Biochemist: The target is large ribosomal subunit protein uL13 from Pyrococcus furiosus: MRIINAEGLILGRLASKVAKMLLEGEEVVIVNAEKAVITGNRDVIFKKYKQRTELRTLTNPRRGPFYPKRSDEIVRRTIRGMLPWKTDRGRKAFKRLKVYVGIPKEFQGKELETIIEAHVSRLSRPKYVTVGEVAKFLGGKF

The starting minibinder is: EDDAEEYLDDALFLFTFFVDEYDDEKIEKAYDIFEKFMDADDDEEIKKLALEIEKLFEEFEENQ

Predicted starting complex, target first:
Amino acid sequence: MRIINAEGLILGRLASKVAKMLLEGEEVVIVNAEKAVITGNRDVIFKKYKQRTELRTLTNPRRGPFYPKRSDEIVRRTIRGMLPWKTDRGRKAFKRLKVYVGIPKEFQGKELETIIEAHVSRLSRPKYVTVGEVAKFLGGKF
Amino acid sequence: EDDAEEYLDDALFLFTFFVDEYDDEKIEKAYDIFEKFMDADDDEEIKKLALEIEKLFEEFEENQ
């Protein structure tokens, strides 16, 4: 089991590294999901995520896709998107993932791992927002 | 001149839309590309793979 501190980690790089761990059979816990970052212009990111939540939800009898408004579910959904989760292999991999806002008591005092390759300090331009900021913009409470 | 990370985040955002909306053989092609992302650390490779995802999404929209 690997416990990853998402604070300061770029969502796309975090998701790609975690998806590989999951497909290799590892159990992964992500903490501080709200402190992961999404790279790019703030207003562009907010607009994209807002449009995603509004697409096909009001008029389509299939109810359209739901996009989560909570930080932990945003991170969890992004990782799911990298997995063939509609297959047995992907579903088993996805079941090995747990994602949390903050650090649950059961993981306090445990050694947290980071992913240096995913850290925001590697950006040449410091343009990013946290997943928590996106969640708040979408109207999420957590 | 954008960072490779921005390309990757954009590609992942687009793909989460595909997975929830469409189930066809193009989704399988997208998974093959994401497997390459899992091993990619080179910025130019990441940008190339992100553009492949964007092209696949454009083809998907044209067929809808």
């Amino acid at each position: 089991m690997r416990i990853i501190n998402a604070e300061g980690l770029i969502l796309g790089r975090l998701a790609s590294k975690v998806a590989k761990m999951l497909l290799e059979g590892e159990e992964v816990v992500i903490v501080n999901a709200e402190k992961a970052v999404i790279t790019g212009n703030r207003d562009v990111i907010f607009k994209k995520y807002k449009q995603r939540t509004e697409l096909r939800t009001l008029t389509n009898p299939r109810r359209g896709p739901f996009y989560p408004k909570r930080s932990d579910e945003i991170v969890r959904r992004t990782i799911r998107g990298m997995l063939p989760w509609k297959t047995d292999r992907g579903r088993k991999a996805f079941k090995r993932l747990k994602v949390y806002v903050g650090i649950p008591k059961e993981f306090q005092g445990k050694e947290l791992e980071t992913i240096i390759e995913a850290h925001v300090s590697r950006l040449s331009r410091p343009k990013y927002v946290t997943v928590g900021e996106v969640a708040k913009f979408l109207g999420g409470k957590f | 001149e954008d960072d490779a990370e921005e390309y990757l985040d954009d590609a992942l955002f687009l793909f989460t839309f595909f997975v929830d909306e469409y189930d066809d053989e193009k989704i399988e092609k997208a998974y093959d590309i994401f497997e390459k992302f899992m091993d990619a650390d080179d910025d130019e490779e990441i940008k190339k793979l992100a553009l492949e995802i964007e092209k696949l999404f454009e083809e998907f929209e044209e067929n809808q």

All structures and binding changes here are computed predictions, not measurements.

Would the E5S/F34V variant lose grip on the target?

Structural biologist: No, its predicted grip stays about the same. Binder S5 gives up salt bridges to target R13 and R122, while V34 still touches target M82. The pose shifts and binder D3 pairs with R13, which may compensate.

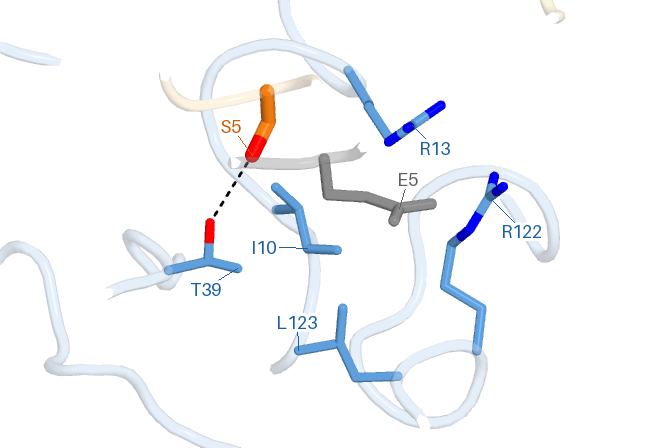
E5S beside target R13, T39 and R122, with the old side chain gray, the new one orange and target residues blue. Throughout, dashed lines are the polar contacts of just the one model drawn; the discussion ignores those that don't recur across predictions.

Biochemist: Does T16E make it a weaker binder?

Structural biologist: No, predicted binding is essentially unchanged. A backbone hydrogen bond to target R52 gives way to a salt bridge with R77 and a hydrogen bond to G81's backbone. Packing lost elsewhere may offset these.

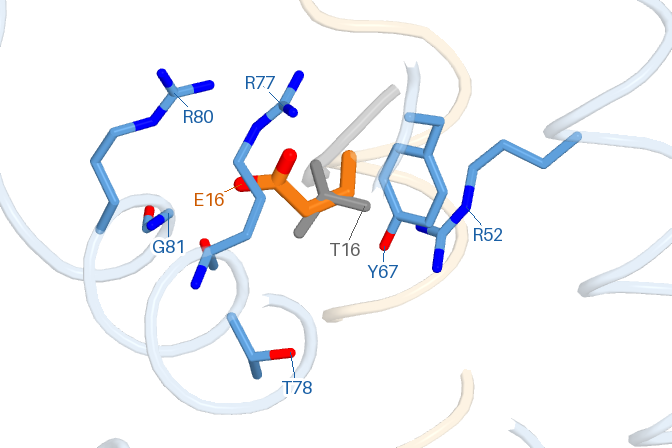
T16E with target R52, R77 and G81.

Biochemist: How does E21I change affinity?

Structural biologist: The prediction leaves it about level. The glutamate rests against target P65, but the variant's placement is too uncertain to say what isoleucine does.

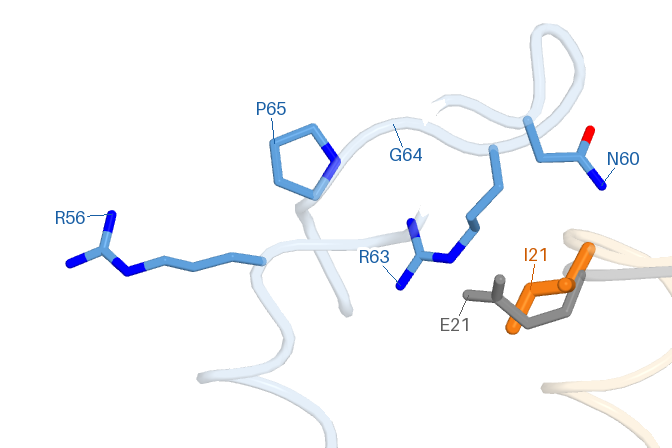
E21I near target R56 and P65.

Biochemist: Does D9M sacrifice binding strength?

Structural biologist: No, modelled strength is preserved. Hydrogen bonds to target G12 and T39 are traded for packing against L11. New salt bridges elsewhere may help balance the losses.

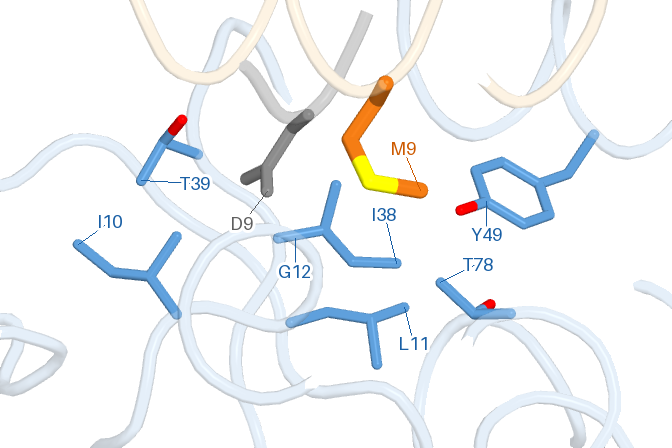
D9M with target L11, G12 and T39.

Biochemist: Would V19I loosen the grip?

Structural biologist: No, it is expected to hold. Both branched side chains lie against target W85. The extra carbon brings no evident benefit, and a backbone hydrogen bond to target K86 disappears.

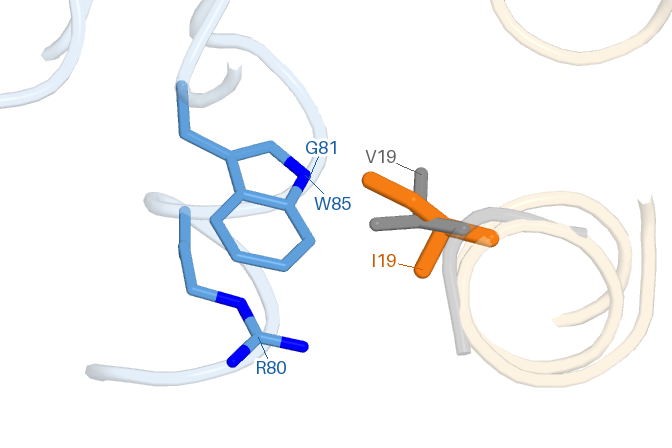
V19I beside target R80, G81 and W85.

Biochemist: Does E1Q weaken binding?

Structural biologist: No, computed binding is much the same. The binder's first residue has no stable contact to lose, and the variant has no reliable pose to interpret.

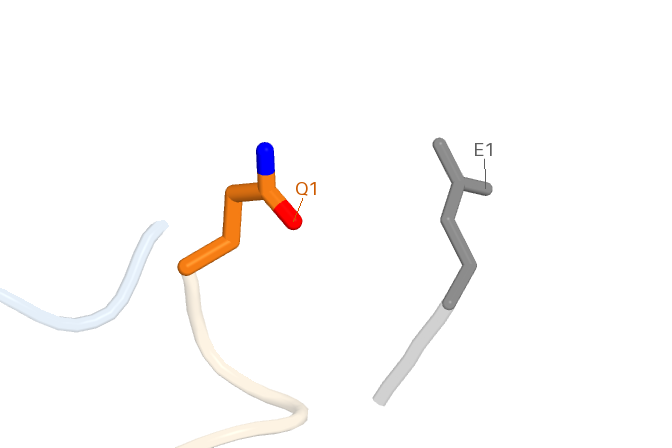
E1Q, with the old binder laid onto the new pose and no target residue close enough to draw.

Biochemist: What does L12T/E21I do to affinity?

Structural biologist: Little, by prediction. Binder L12 sits against target G12, T78 and M82, and E21 against target P65. The new arrangement is uncertain, so contacts cannot explain the tolerance. The starting design remains our reference.

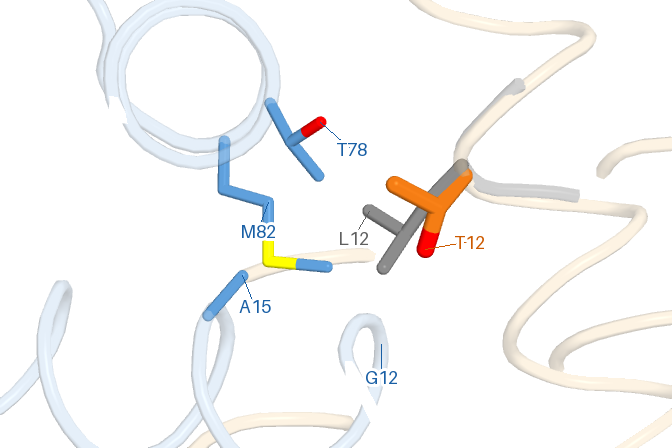
L12T among target G12, T78 and M82.

Biochemist: Does M38R sacrifice strength?

Structural biologist: No, predicted strength improves, and this becomes the reference. On the binder's second helix, arginine keeps methionine's packing against target A19 and L23 and adds hydrogen bonds to S16 and the backbone of M82. A long aliphatic stem with a polar tip seems to suit this greasy patch edged by backbone groups.

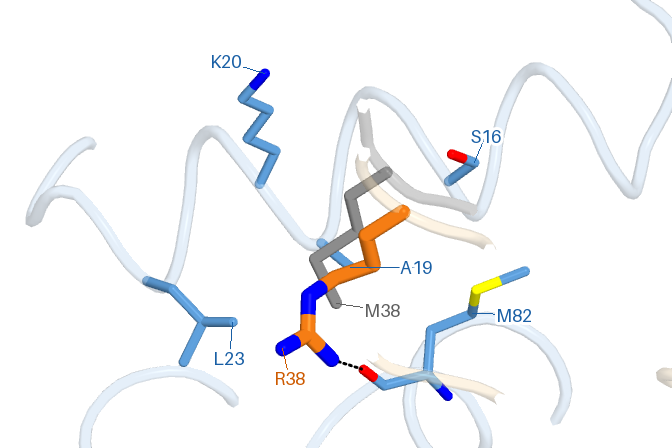
M38R with target S16, A19, L23 and M82.

Biochemist: Would adding F13I cost any grip?

Structural biologist: No, the modelled grip is similar. Isoleucine keeps the ring's contacts with target K48 and Y49 but misses R52, so a smaller hydrophobe may suffice.

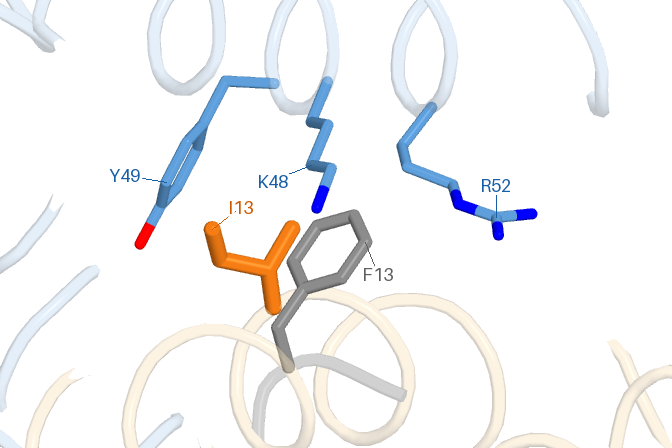
F13I against target K48, Y49 and R52.

Biochemist: Does F15M/F17Y make a weaker binder?

Structural biologist: No, a stronger one is predicted, and both mutations are kept. On the first helix, M15 touches target G81 as phenylalanine does. Binder Y17 stays against target R52 and adds packing and a backbone hydrogen bond with R56. Binder V19 and Y22 also gain hydrogen bonds to target K86. Neither mutation can be credited alone.

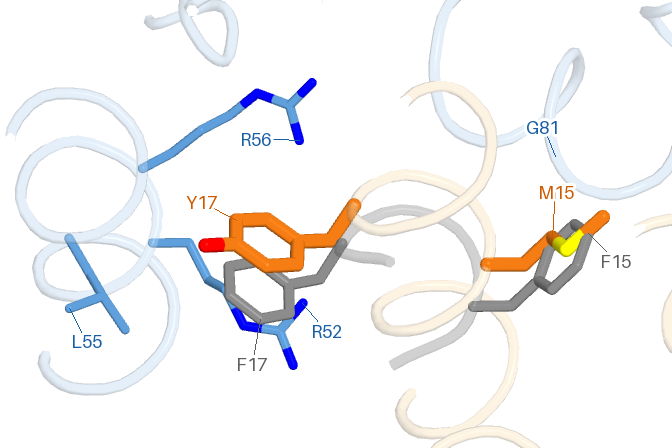
F15M/F17Y with target R52, L55, R56 and G81.

Biochemist: How does E21Y change affinity?

Structural biologist: It raises predicted affinity and joins the reference. A salt bridge to target R56 is exchanged for packing against T57, while binder D20 gains salt bridges to target R52 and R77. Removing one of two adjacent acids may let the other pair more effectively.

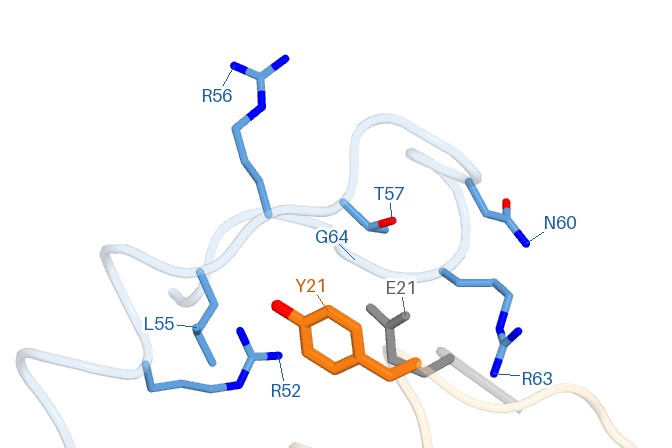
E21Y near target R52, R56 and T57.

Biochemist: Does L8V sacrifice strength?

Structural biologist: Yes, predicted strength falls sharply. Leucine on the first helix reaches target G12 and R13, whereas valine reaches only G12. Binder L12 also loses contact with that glycine. The longer side chain probably covers this exposed stretch of target helix better, and valine is a poorer helix former.

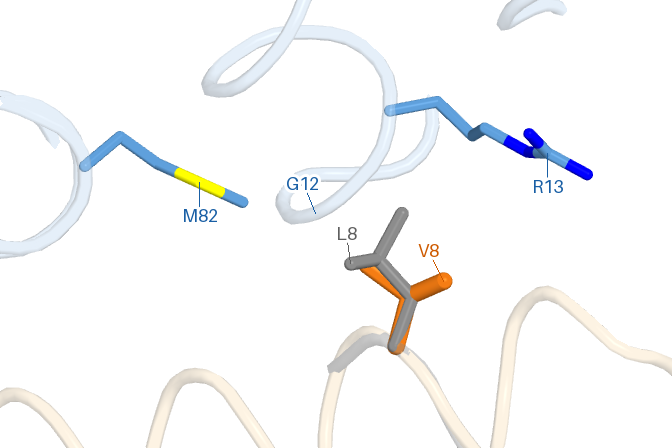
L8V beside target G12 and R13.

Biochemist: Would the Y22W variant lose grip?

Structural biologist: No, its computed grip is about the same, although the pose shifts. This binder loop tyrosine only grazes target K86, and tryptophan finds no lasting contact, so little seems to depend on the ring.

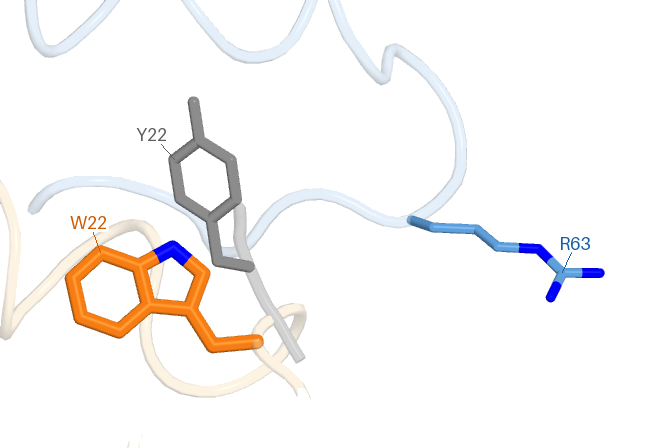
Y22W near target R63.

Biochemist: Does F34E weaken binding?

Structural biologist: Yes, predicted binding is far weaker. Phenylalanine on the second helix leans on target M82. Glutamate still touches it and even hydrogen-bonds to the backbone of M82 and L83, but that probably cannot repay stripping water from a charge in a hydrophobic patch. The earlier tolerance of valine, alongside E5S, fits that reading.

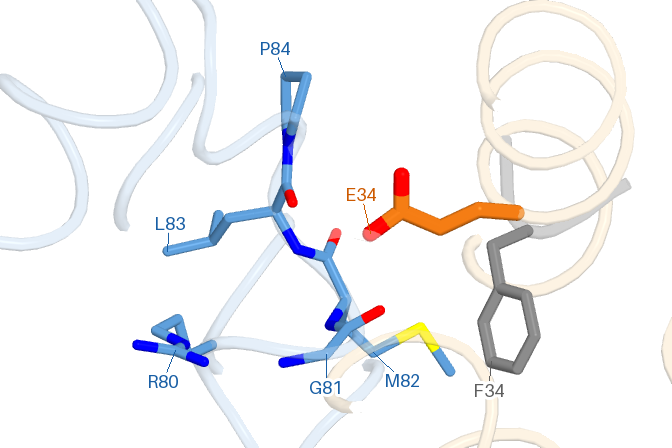
F34E with target M82, L83 and P84.

Biochemist: How does E1Y affect affinity?

Structural biologist: It lowers predicted affinity greatly. Glutamate only brushes target R125 and tyrosine has no steady partner, so local contacts don't explain it. Binder D2 loses its salt bridge to target K127, but that also happens harmlessly with Y22W.

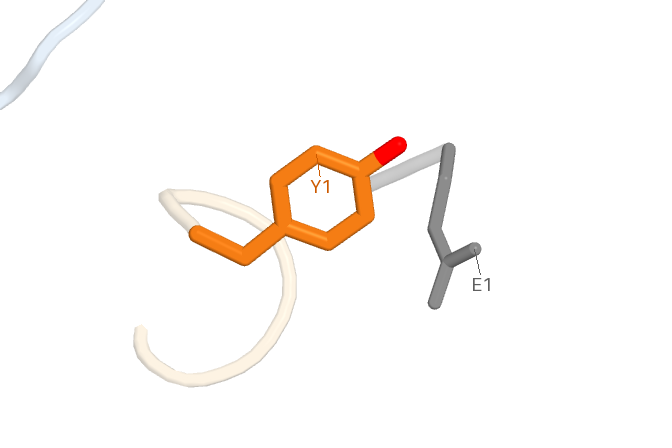
E1Y, with the old binder overlaid on the new pose and no target residue near enough to show.

Biochemist: Does L14E give up binding strength?

Structural biologist: No, modelled strength improves, making this the reference. Leucine on the first helix has no consistent target contact, while glutamate forms a salt bridge with target R52, replacing binder D20 as its partner. An idle hydrophobe apparently becomes a useful match for a basic surface.

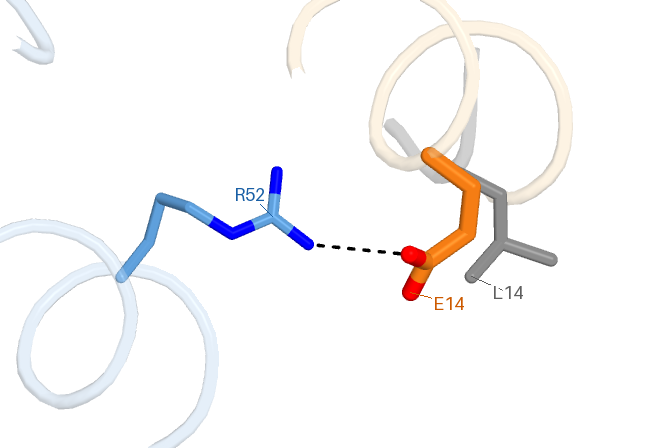
L14E beside target R52.

Biochemist: Would E5D/F13M loosen the grip?

Structural biologist: Yes, the predicted grip loosens greatly. Binder D5 keeps the salt bridges to target R13 and R122 but loses packing against R122 and L123. Binder M13 holds target K48 and Y49 and trades R52 for Y67. Shorter reach and a missing ring may matter, but both positions tolerate other changes in earlier backgrounds, so the cause is unresolved.

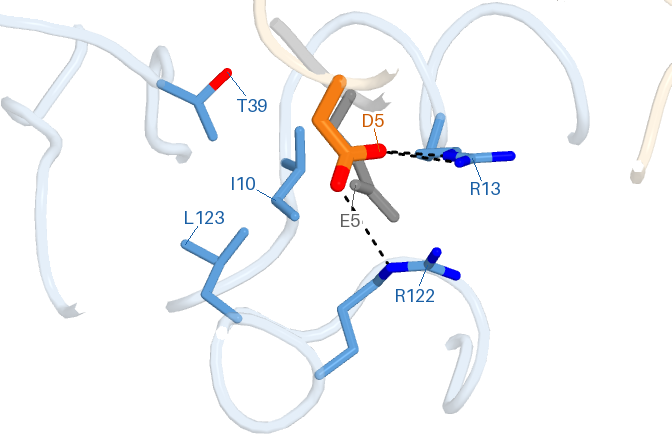
E5D with target R13, T39, R122 and L123.

Biochemist: Does Y17F/R38F make a weaker binder?

Structural biologist: Yes, far weaker by prediction. Without the hydroxyl, binder residue 17 keeps target R52 and L55 but loses P65. Binder F38 packs against target A19, K20, L23 and M82 much as the original methionine does, without arginine's hydrogen bonds. That fits the gain from M38R, though either mutation could contribute.

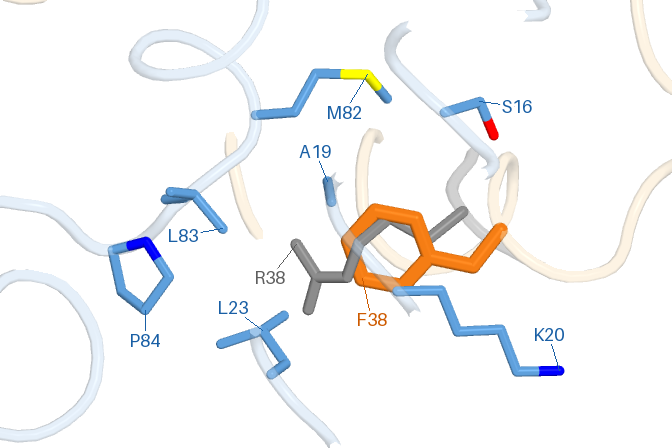
R38F among target S16, A19, K20, L23 and M82.

Biochemist: Which design comes out best overall?

Structural biologist: The one carrying L14E/F15M/F17Y/E21Y/M38R. It is predicted to bind far better than the start, with moderate confidence in its interface. Its sequence is: EDDAEEYLDDALFEMTYFVDYYDDEKIEKAYDIFEKFRDADDDEEIKKLALEIEKLFEEFEENQ

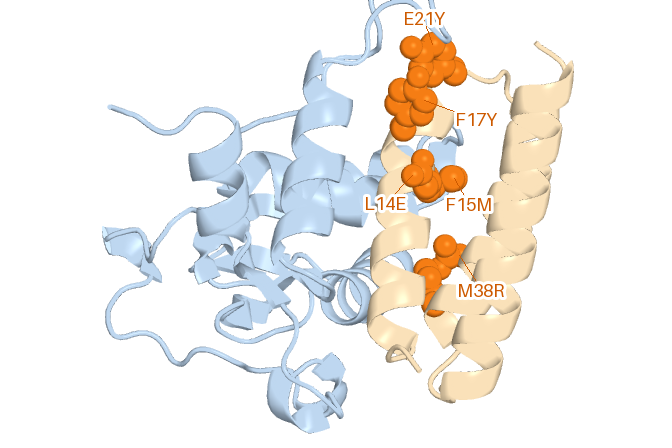
The final complex, with the target pale blue, the binder pale orange and side chains that differ from the start as orange spheres.

Biochemist: So what does this target want from a binder?

Structural biologist: The predictions favor a hydrophobic center ringed by acids. Binder L8, L12, M15 and F34 cover the surface around target G12, G81 and M82. Around them, binder E5 and D43 pair with target R13 and R122, binder D10 with target K48, and binder E14 with target R52.

They also favor arginine at binder position 38, which both packs and hydrogen-bonds, tyrosine at 21, and M15 together with Y17. They argue against shortening binder L8 to valine, putting an acid at 34 or tyrosine at 1, and the pairs E5D/F13M and Y17F/R38F. An extra salt bridge or hydrogen bond does not guarantee better predicted binding: an added acid does best here where it reaches a basic residue from a position with no packing to lose.